The target is a DUF3630 domain-containing protein from Alteromonadaceae, possibly just one domain of it. The site is a stretch of strands with their neighbouring loops and a little helix.

Target sequence: MQQLTAEALKQQASRQDELILLAFPLPDTPARANQFANRLGVVLDAVPQPPEWGADRMQVIYSAGELRFLLCIEWLCDAMWLEPAGGAASNTDTLWQHISSK

Starting antibody Fv: VH: EVKLVESGGGLVQPGGSLTLSCATSGFTFSGSDFYWVRQTPEKRLEWVAYIHRHIGKKYYSDAVKGRFTISRDNAKNTLFLQMSRLKSEDTAVYYCARAYEGALDYWGQGTSVTVSS VL: DVVMTQTPLSLPVSLGDQASISCRSSQSLDDFFFFDLLHWYLQKPGQSPKLLIYKVSNRASGVPDRFSGSGSGTDFTLKISRVEAEDLGVYFCSQPLKGPRLTFGGGTKLEIK

Computed backbone of the complex, before any changes:
Amino acid sequence: MQQLTAEALKQQASRQDELILLAFPLPDTPARANQFANRLGVVLDAVPQPPEWGADRMQVIYSAGELRFLLCIEWLCDAMWLEPAGGAASNTDTLWQHISSK
Amino acid sequence: EVKLVESGGGLVQPGGSLTLSCATSGFTFSGSDFYWVRQTPEKRLEWVAYIHRHIGKKYYSDAVKGRFTISRDNAKNTLFLQMSRLKSEDTAVYYCARAYEGALDYWGQGTSVTVSS
Amino acid sequence: DVVMTQTPLSLPVSLGDQASISCRSSQSLDDFFFFDLLHWYLQKPGQSPKLLIYKVSNRASGVPDRFSGSGSGTDFTLKISRVEAEDLGVYFCSQPLKGPRLTFGGGTKLEIK
């Protein structure tokens, strides 16, 4: 499986209102989901917290300076996205600029 | 108290159209996912459509894809099912239901749709 | 595609009896390594279905402890330790699948002998 790159991320990311949709195939094992989350942190220069798991989903909180955001994966609906995770400086525009700068 | 109330069912001829509504209260509508599920005259349960709270995508069973449209109005806390090109096989009681992790934790009372000549 | 098979289709009981309802899926959700998503619903006469048990063994709010769920893989069981009149109705099992599809068993009618 090819590693996530900044170029691939920018090609597969699209804005939808207050979310950034990611058009990657979903990881098919917990280990691959963790690998994707860790690699996303490297690409975005963002520090991940440990993943939180639900029955059909995973969420990871990242920090990049004052910017905070979530990676969300939901397997039942085959969806992956980023969203801002609170804080006055954290909104979709700021997150998009952060992604675009890599 | 969580409530879901369906309306808009009735008798319609094959090829006809009908729009169902699901009025909700007692919870944060915009943070919830929903299904439409139907119960056939044989009492079998079948999923019809799903709408996600965030990603805006709409999902349909193969039986209704291309004929039905699910939608939501977060300002009015209301879910809709627009049905077109109705067939006799669409005859059922239609329920809206709140979903979490594929569990339907609250259902409405249902609205009856009959498609016959 | 996944088929949910419930047995028995009809379960006549006397009040106070123990009841056991089986649900079998044609495929294991082990291919969905993250999930154990088997849910049970009760539809009482003249009512809509209501969530009874979620994720195999968790009782929904307000569900008495005489209801218990168990199982794994493809085989799941709902037990009622002592049937009361309010337990009568049709029981459905369900598993969510990608798509996000739902599958339902055909139902088991719990009724008085």
């Amino acid at each position: 499986m090819q590693q996530l790159t900044a170029e691939a991320l920018k090609q597969q990311a699209s804005r939808q209102d207050e979310l950034i949709l990611l058009a990657f195939p979903l990881p098919d094992t917990p280990a691959r989901a963790n690998q994707f989350a860790n690699r996303l942190g490297v690409v975005l220069d963002a520090v991940p917290q440990p993943p939180e798991w639900g029955a059909d989903r995973m969420q990871v909180i990242y920090s990049a300076g004052e910017l905070r955001f979530l990676l969300c994966i939901e397997w039942l609906c085959d969806a992956m996205w980023l969203e801002p995770a609170g804080g006055a400086a954290s909104n979709t525009d700021t997150l998009w600029q952060h992604i675009s700068s890599k | 108290e969580v409530k879901l109330v369906e309306s808009g069912g009735g008798l319609v001829q094959p090829g006809g159209s009908l729009t169902l509504s699901c009025a909700t209260s007692g919870f944060t509508f915009s943070g919830s996912d929903f299904y439409w599920v139907r119960q056939t005259p044989e009492k079998r349960l079948e999923w019809v459509a799903y709408i996600h709270r965030h990603i805006g995508k709409k999902y349909y069973s193969d039986a209704v894809k291309g004929r039905f449209t699910i939608s939501r109005d977060n300002a009015k806390n209301t879910l809709f099912l627009q049905m077109s090109r109705l067939k006799s096989e669409d005859t059922a009681v239609y329920y809206c239901a709140r979903a979490y992790e594929g569990a339907l934790d609250y259902w409405g009372q249902g609205t009856s749709v009959t498609v016959s000549s | 595609d996944v088929v949910m098979t419930q047995t028995p289709l009809s379960l006549p009981v006397s009040l106070g009896d123990q009841a056991s309802i089986s649900c079998r899926s044609s495929q294991s959700l082990d291919d969905f390594f993250f999930f154990d998503l088997l849910h049970w619903y009760l539809q009482k006469p003249g009512q809509s279905p209501k969530l009874l048990i979620y994720k195999v063994s968790n009782r929904a709010s307000g569900v008495p402890d005489r209801f218990s769920g168990s199982g794994s893989g493809t085989d799941f069981t709902l037990k009622i330790s002592r049937v009361e009149a309010e337990d009568l109705g049709v029981y459905f099992c369900s598993q969510p699948l990608k798509g996000p599809r739902l599958t339902f068993g055909g139902g088991t009618k719990l009724e008085i002998k």

H: and L: mark the binder's heavy and light chains, each numbered sequentially, and unprefixed residues are the target's. All structures and effects here come from comparing computed predictions, not from measurement.

Round 1 pairs H:G56N in CDR-H2 with L:F34L in CDR-L1. The glycine grazes Q16, while the phenylalanine lies against P30, W53 and W75. The pair makes predicted binding stronger and becomes the current lead. H:N56 rests on Q16 and makes a backbone hydrogen bond with it as H:I55 loses its own, and L:L34 moves onto L76. Polar meeting polar and leucine meeting leucine could both help.

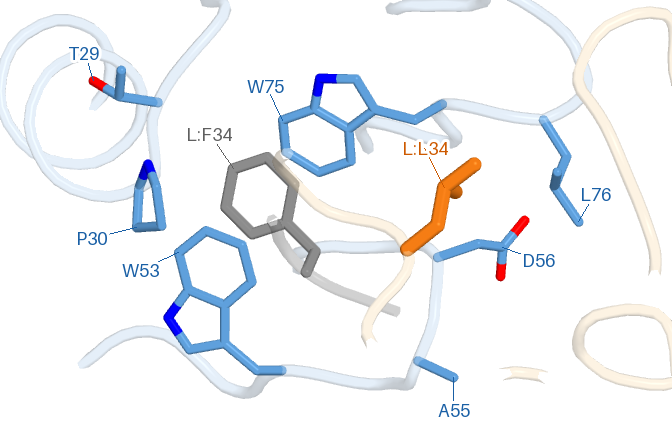
L:F34L near P30, W53, W75 and L76, with the old side chain gray, the new one orange and target residues blue. Here and below, any dashes link polar atoms that lie close in one sampled model; the description keeps to bonds found in a majority of the models.

Round 2 tries H:G102N in CDR-H3 and L:K55E in CDR-L2, where the old residues only brush L76 and A55, respectively. Introducing them decreases predicted affinity, so both are dropped. H:N102 settles against L76, but L:P96 loses that contact and H:E101 stops packing against A55. The asparagine may crowd its neighbours, and the added acid may suit the area around D56 poorly.

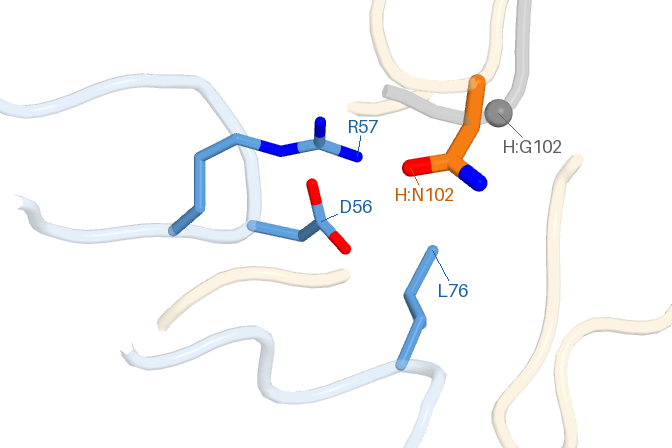
H:G102N with D56, R57 and L76.

Round 3 combines L:F33S with L:L97Y in CDR-L3. The phenylalanine leans on W53 and W75, and the leucine hardly reaches L76. The model estimates that binding is greatly diminished. Neither replacement holds a steady contact, and H:Y50 lets go of C77. Serine is probably too small and polar to cover the tryptophans, though the tyrosine may share the blame.

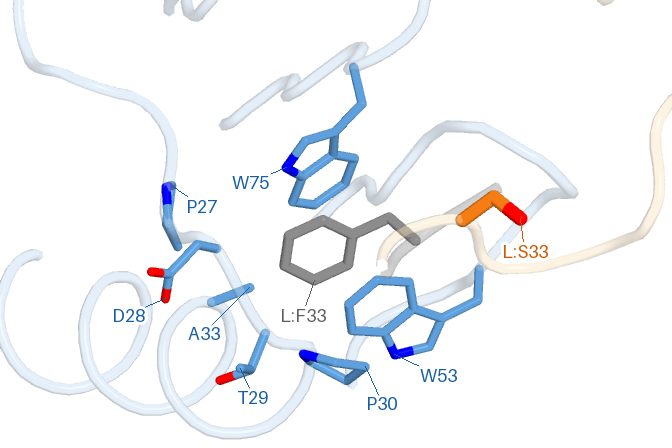
L:F33S with P30, W53 and W75.

Round 4 takes H:N56, the partner of Q16, back to glycine with H:N56G and adds L:P96I, where proline touches L76. Modeling suggests the binder loses affinity, so the current lead stays. Glycine scarcely meets Q16, although H:I55 recovers its backbone bond there. L:I96 still touches L76, but L:P100 no longer does. This fits a useful role for the asparagine without isolating it.

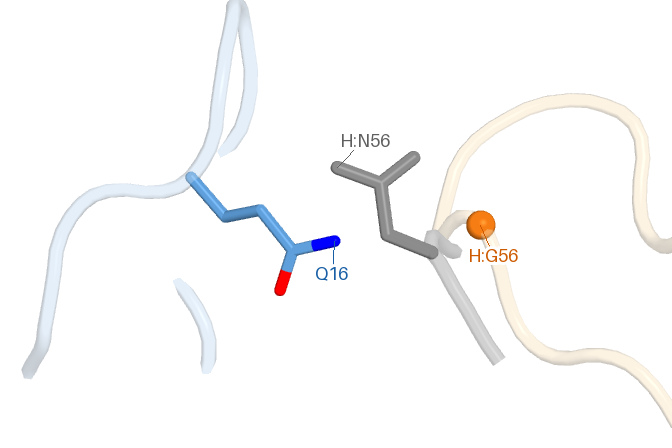
H:N56G beside Q16.

Round 5 tests L:F33I, removing the ring that sits on W53 and W75, alongside L:P100A, where proline contacts L76 and C77. Predicted affinity stands above that of the current lead, and both mutations carry forward. L:I33 keeps the tryptophans and also reaches A55 and D56, while L:A100 forms a backbone-to-backbone hydrogen bond with L76. Unlike proline, alanine has an amide hydrogen to donate, which may help. Considering the earlier serine, L:33 seems to need hydrophobic bulk but not a ring.

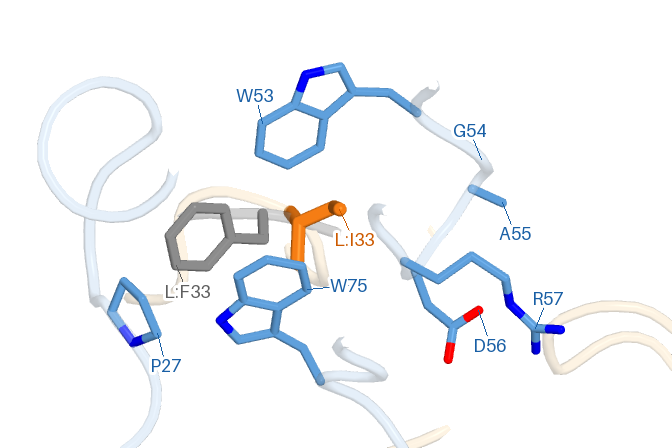
L:F33I with W53, A55, D56 and W75.

Round 6 brings H:E101L and L:K55Y. The glutamate lies along G54, A55 and R57 and hydrogen-bonds to the A55 backbone, while the lysine skims A55. Together they make modelled binding much weaker and are discarded. Leucine touches A55 and D56 without that bond, and tyrosine remains peripheral. A polar backbone beside an arginine plausibly suits a carboxylate better than a hydrocarbon.

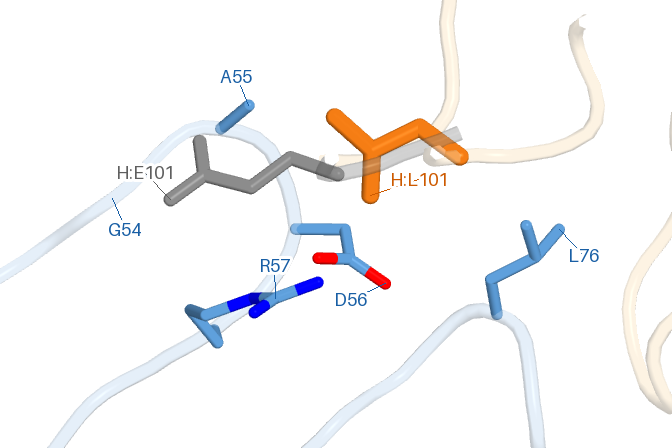
H:E101L with G54, A55, D56 and R57.

Round 7 makes H:H54L and L:F32P. The histidine has only glancing contact with Q16, L19 and E83, whereas the phenylalanine spans D28, T29, P30, W53 and W75. Introducing the pair increases predicted affinity, giving a new lead. H:L54 makes a backbone hydrogen bond with Q16. L:P32 keeps only T29, but L:I33 spreads onto D28, T29 and P30 while leaving W53. Proline may shape the loop so that its neighbour does the packing, though either mutation could explain the gain.

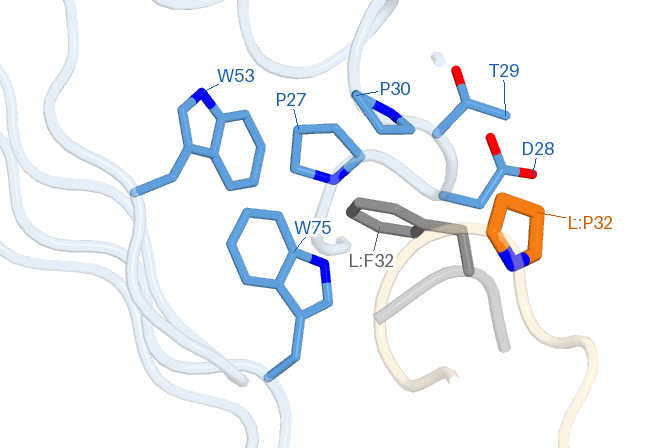
L:F32P with D28, T29, P30, W53 and W75.

Round 8 trims side chains with H:I55V, on L21 and W81, and L:P32A, on T29. The model estimates essentially no change in binding, so the current lead is retained. Both replacements keep those partners, and L:I33 regains W53. Valine apparently covers the hydrophobic patch well enough, and proline looks dispensable at L:32.

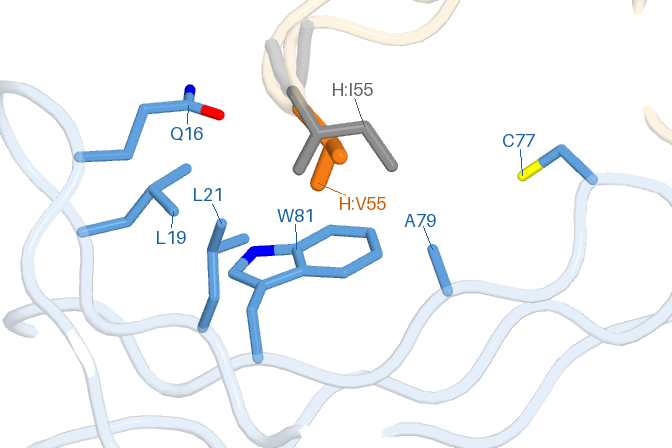
H:I55V with L19, L21 and W81.

Round 9 changes CDR-H2 with H:R53H and H:K57F. The arginine forms a salt bridge with E74, despite sitting near the like-charged R57, and the lysine hydrogen-bonds to the D78 backbone. Modeling suggests a large loss of affinity. H:H53 finds no steady partner, H:F57 turns to L21 and A79, and the backbone bonds to Q16 disappear. The new hydrophobic contact seems poor compensation for the lost polar ones.

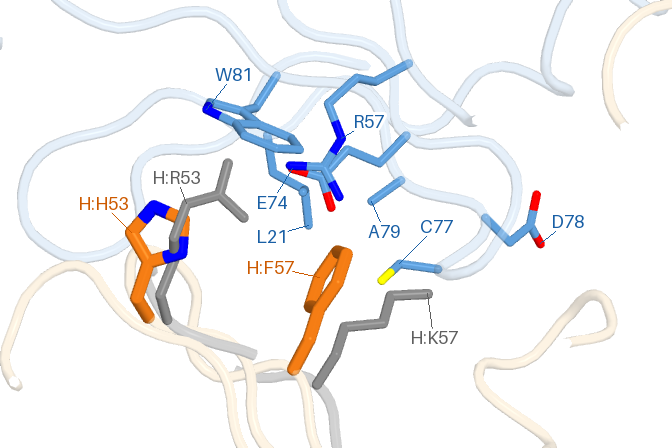
H:K57F and H:R53H with L21, E74, D78 and A79.

Round 10 pairs H:H52L with H:I55L. The histidine hydrogen-bonds to E74 and rests on W81, and the isoleucine covers L21 and W81. Predicted affinity falls far below the current lead's. The model cannot place this variant reliably, so there are no new contacts to read. Leucine's side chain cannot bond to E74, a likely cost, but the different branching at H:55 could also matter.

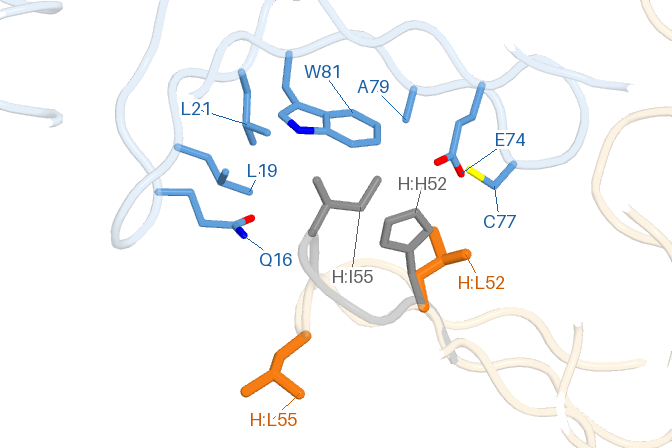
H:I55L and H:H52L laid onto the earlier design's pose, with L21, E74 and W81.

Round 11 tries H:H52D, again replacing the partner of E74 and W81, with H:Y59W, where tyrosine packs against C77 and hydrogen-bonds to its backbone. These make predicted binding far weaker, with no dependable pose. Aspartate would be expected to repel E74, and tryptophan adds bulk while removing the tyrosine hydroxyl.

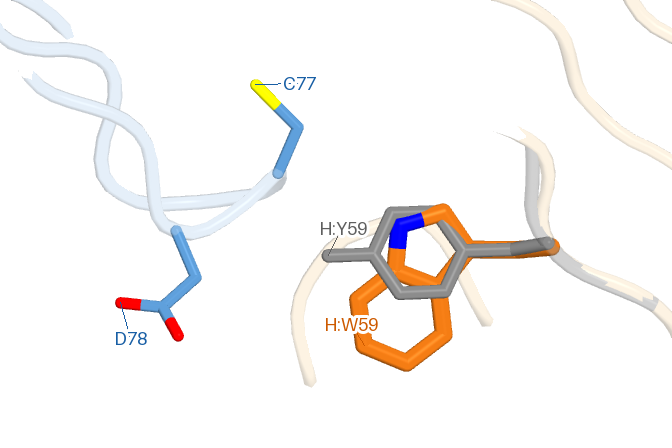
H:Y59W laid onto the earlier design's pose, with C77 and D78.

Round 12 combines H:I55E, at the L21 and W81 patch, with H:K57S, at the lysine bonded to the D78 backbone. Introducing them sharply decreases computed affinity and leaves the binding orientation uncertain. Burying an acid on a hydrophobic surface is generally costly, and serine is probably too short to stand in for lysine.

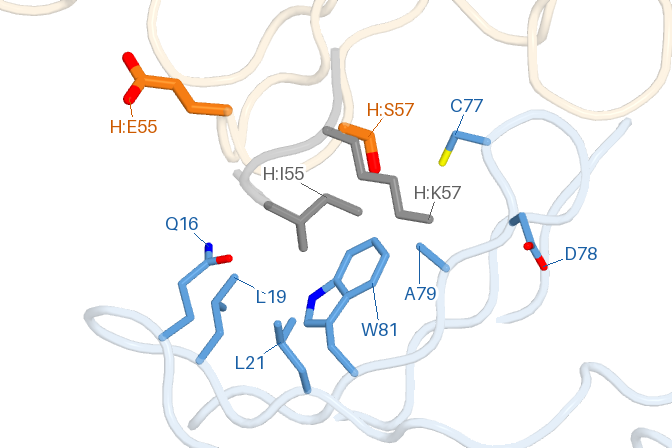
H:I55E and H:K57S laid onto the earlier design's pose, with L21, D78 and W81.

Round 13 tests H:R53N, at the salt bridge to E74, and L:L37Y, where leucine touches L76. The model estimates a steep drop in binding. Asparagine makes no lasting contact. Tyrosine keeps L76 and hydrogen-bonds to the A55 and D56 backbone, but H:E101 stops packing against G54 and R57. As in round 9, losing the salt bridge is a likely cause, here perhaps compounded by crowding.

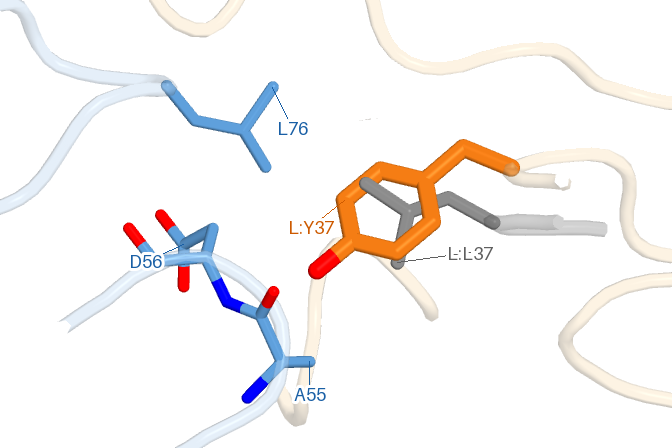
L:L37Y with A55, D56 and L76.

Round 14 puts H:H52I at the contact with E74 and W81, together with L:P96I beside L76. Modeling suggests the binder loses a great deal of affinity, and no trustworthy pose emerges. L:P96I still allowed a pose in round 4, on an earlier lead, so suspicion falls mainly on removing the histidine.

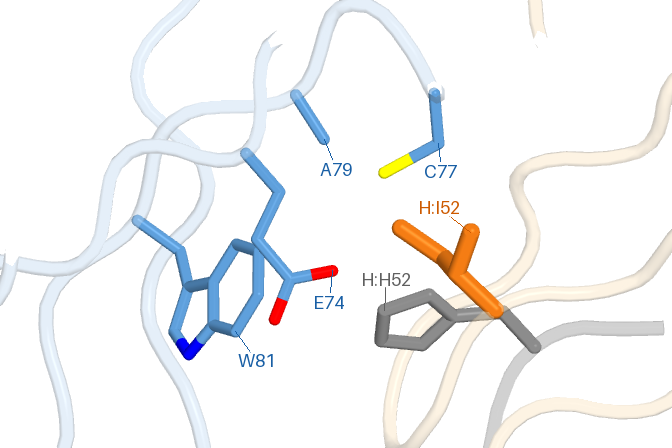
H:H52I with E74, C77 and W81.

Round 15 replaces acids through H:D33L in CDR-H1 and H:E101R. The aspartate sits near the like-charged E74. The glutamate bonds to the A55 backbone and, in the current lead, forms a salt bridge with R57 despite nearby D56. Predicted affinity stands far below the lead's. H:L33 only grazes E74, H:R101 touches G54 and A55 without either bond, and H:R53 loses its bridge to E74. Arginine may be repelled by R57, and the aspartate may have helped position H:R53.

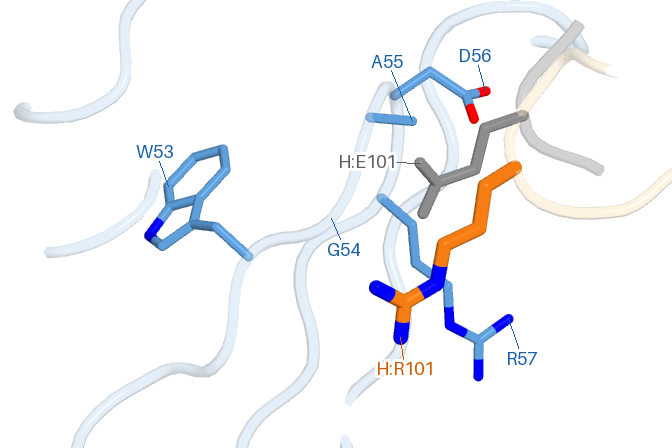
H:E101R with G54, A55, D56 and R57.

The best design overall is the round 7 lead, carrying H:H54L, H:G56N, L:F32P, L:F33I, L:F34L and L:P100A. It is predicted to bind far better than the start, with a confidently modelled interface.

Final sequence: VH: EVKLVESGGGLVQPGGSLTLSCATSGFTFSGSDFYWVRQTPEKRLEWVAYIHRLINKKYYSDAVKGRFTISRDNAKNTLFLQMSRLKSEDTAVYYCARAYEGALDYWGQGTSVTVSS VL: DVVMTQTPLSLPVSLGDQASISCRSSQSLDDPILFDLLHWYLQKPGQSPKLLIYKVSNRASGVPDRFSGSGSGTDFTLKISRVEAEDLGVYFCSQPLKGARLTFGGGTKLEIK

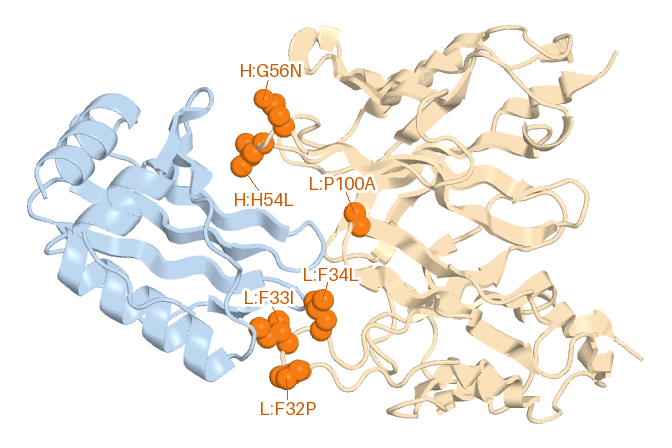
The final complex, with the target pale blue, the binder pale orange and side chains that differ from the start as orange spheres.

So what does this target want? Mutations always came in pairs, so individual roles are inferred, but the predictions favor a polar core on the heavy chain. That means histidine at H:52 against E74 and W81, arginine at H:53 for E74, and glutamate at H:101 for R57 and the A55 backbone. Around it, they favor asparagine at H:56 for Q16, lysine at H:57 and tyrosine at H:59 for the backbone of D78 and C77, and isoleucine or valine at H:55 over L21 and W81.

On the light chain, they favor medium-sized aliphatic residues at L:33, L:34 and L:37 over W75 and L76, proline or alanine at L:32, and alanine at L:100, which joins L:G99 in bonding to the L76 backbone. They argue against charge on the L21 and W81 patch, a small polar residue at L:33, and trading the core's hydrogen bonds and salt bridges for extra packing. Even removing an apparent charge clash, like H:D33 beside E74, brings no predicted benefit in the pairing tried.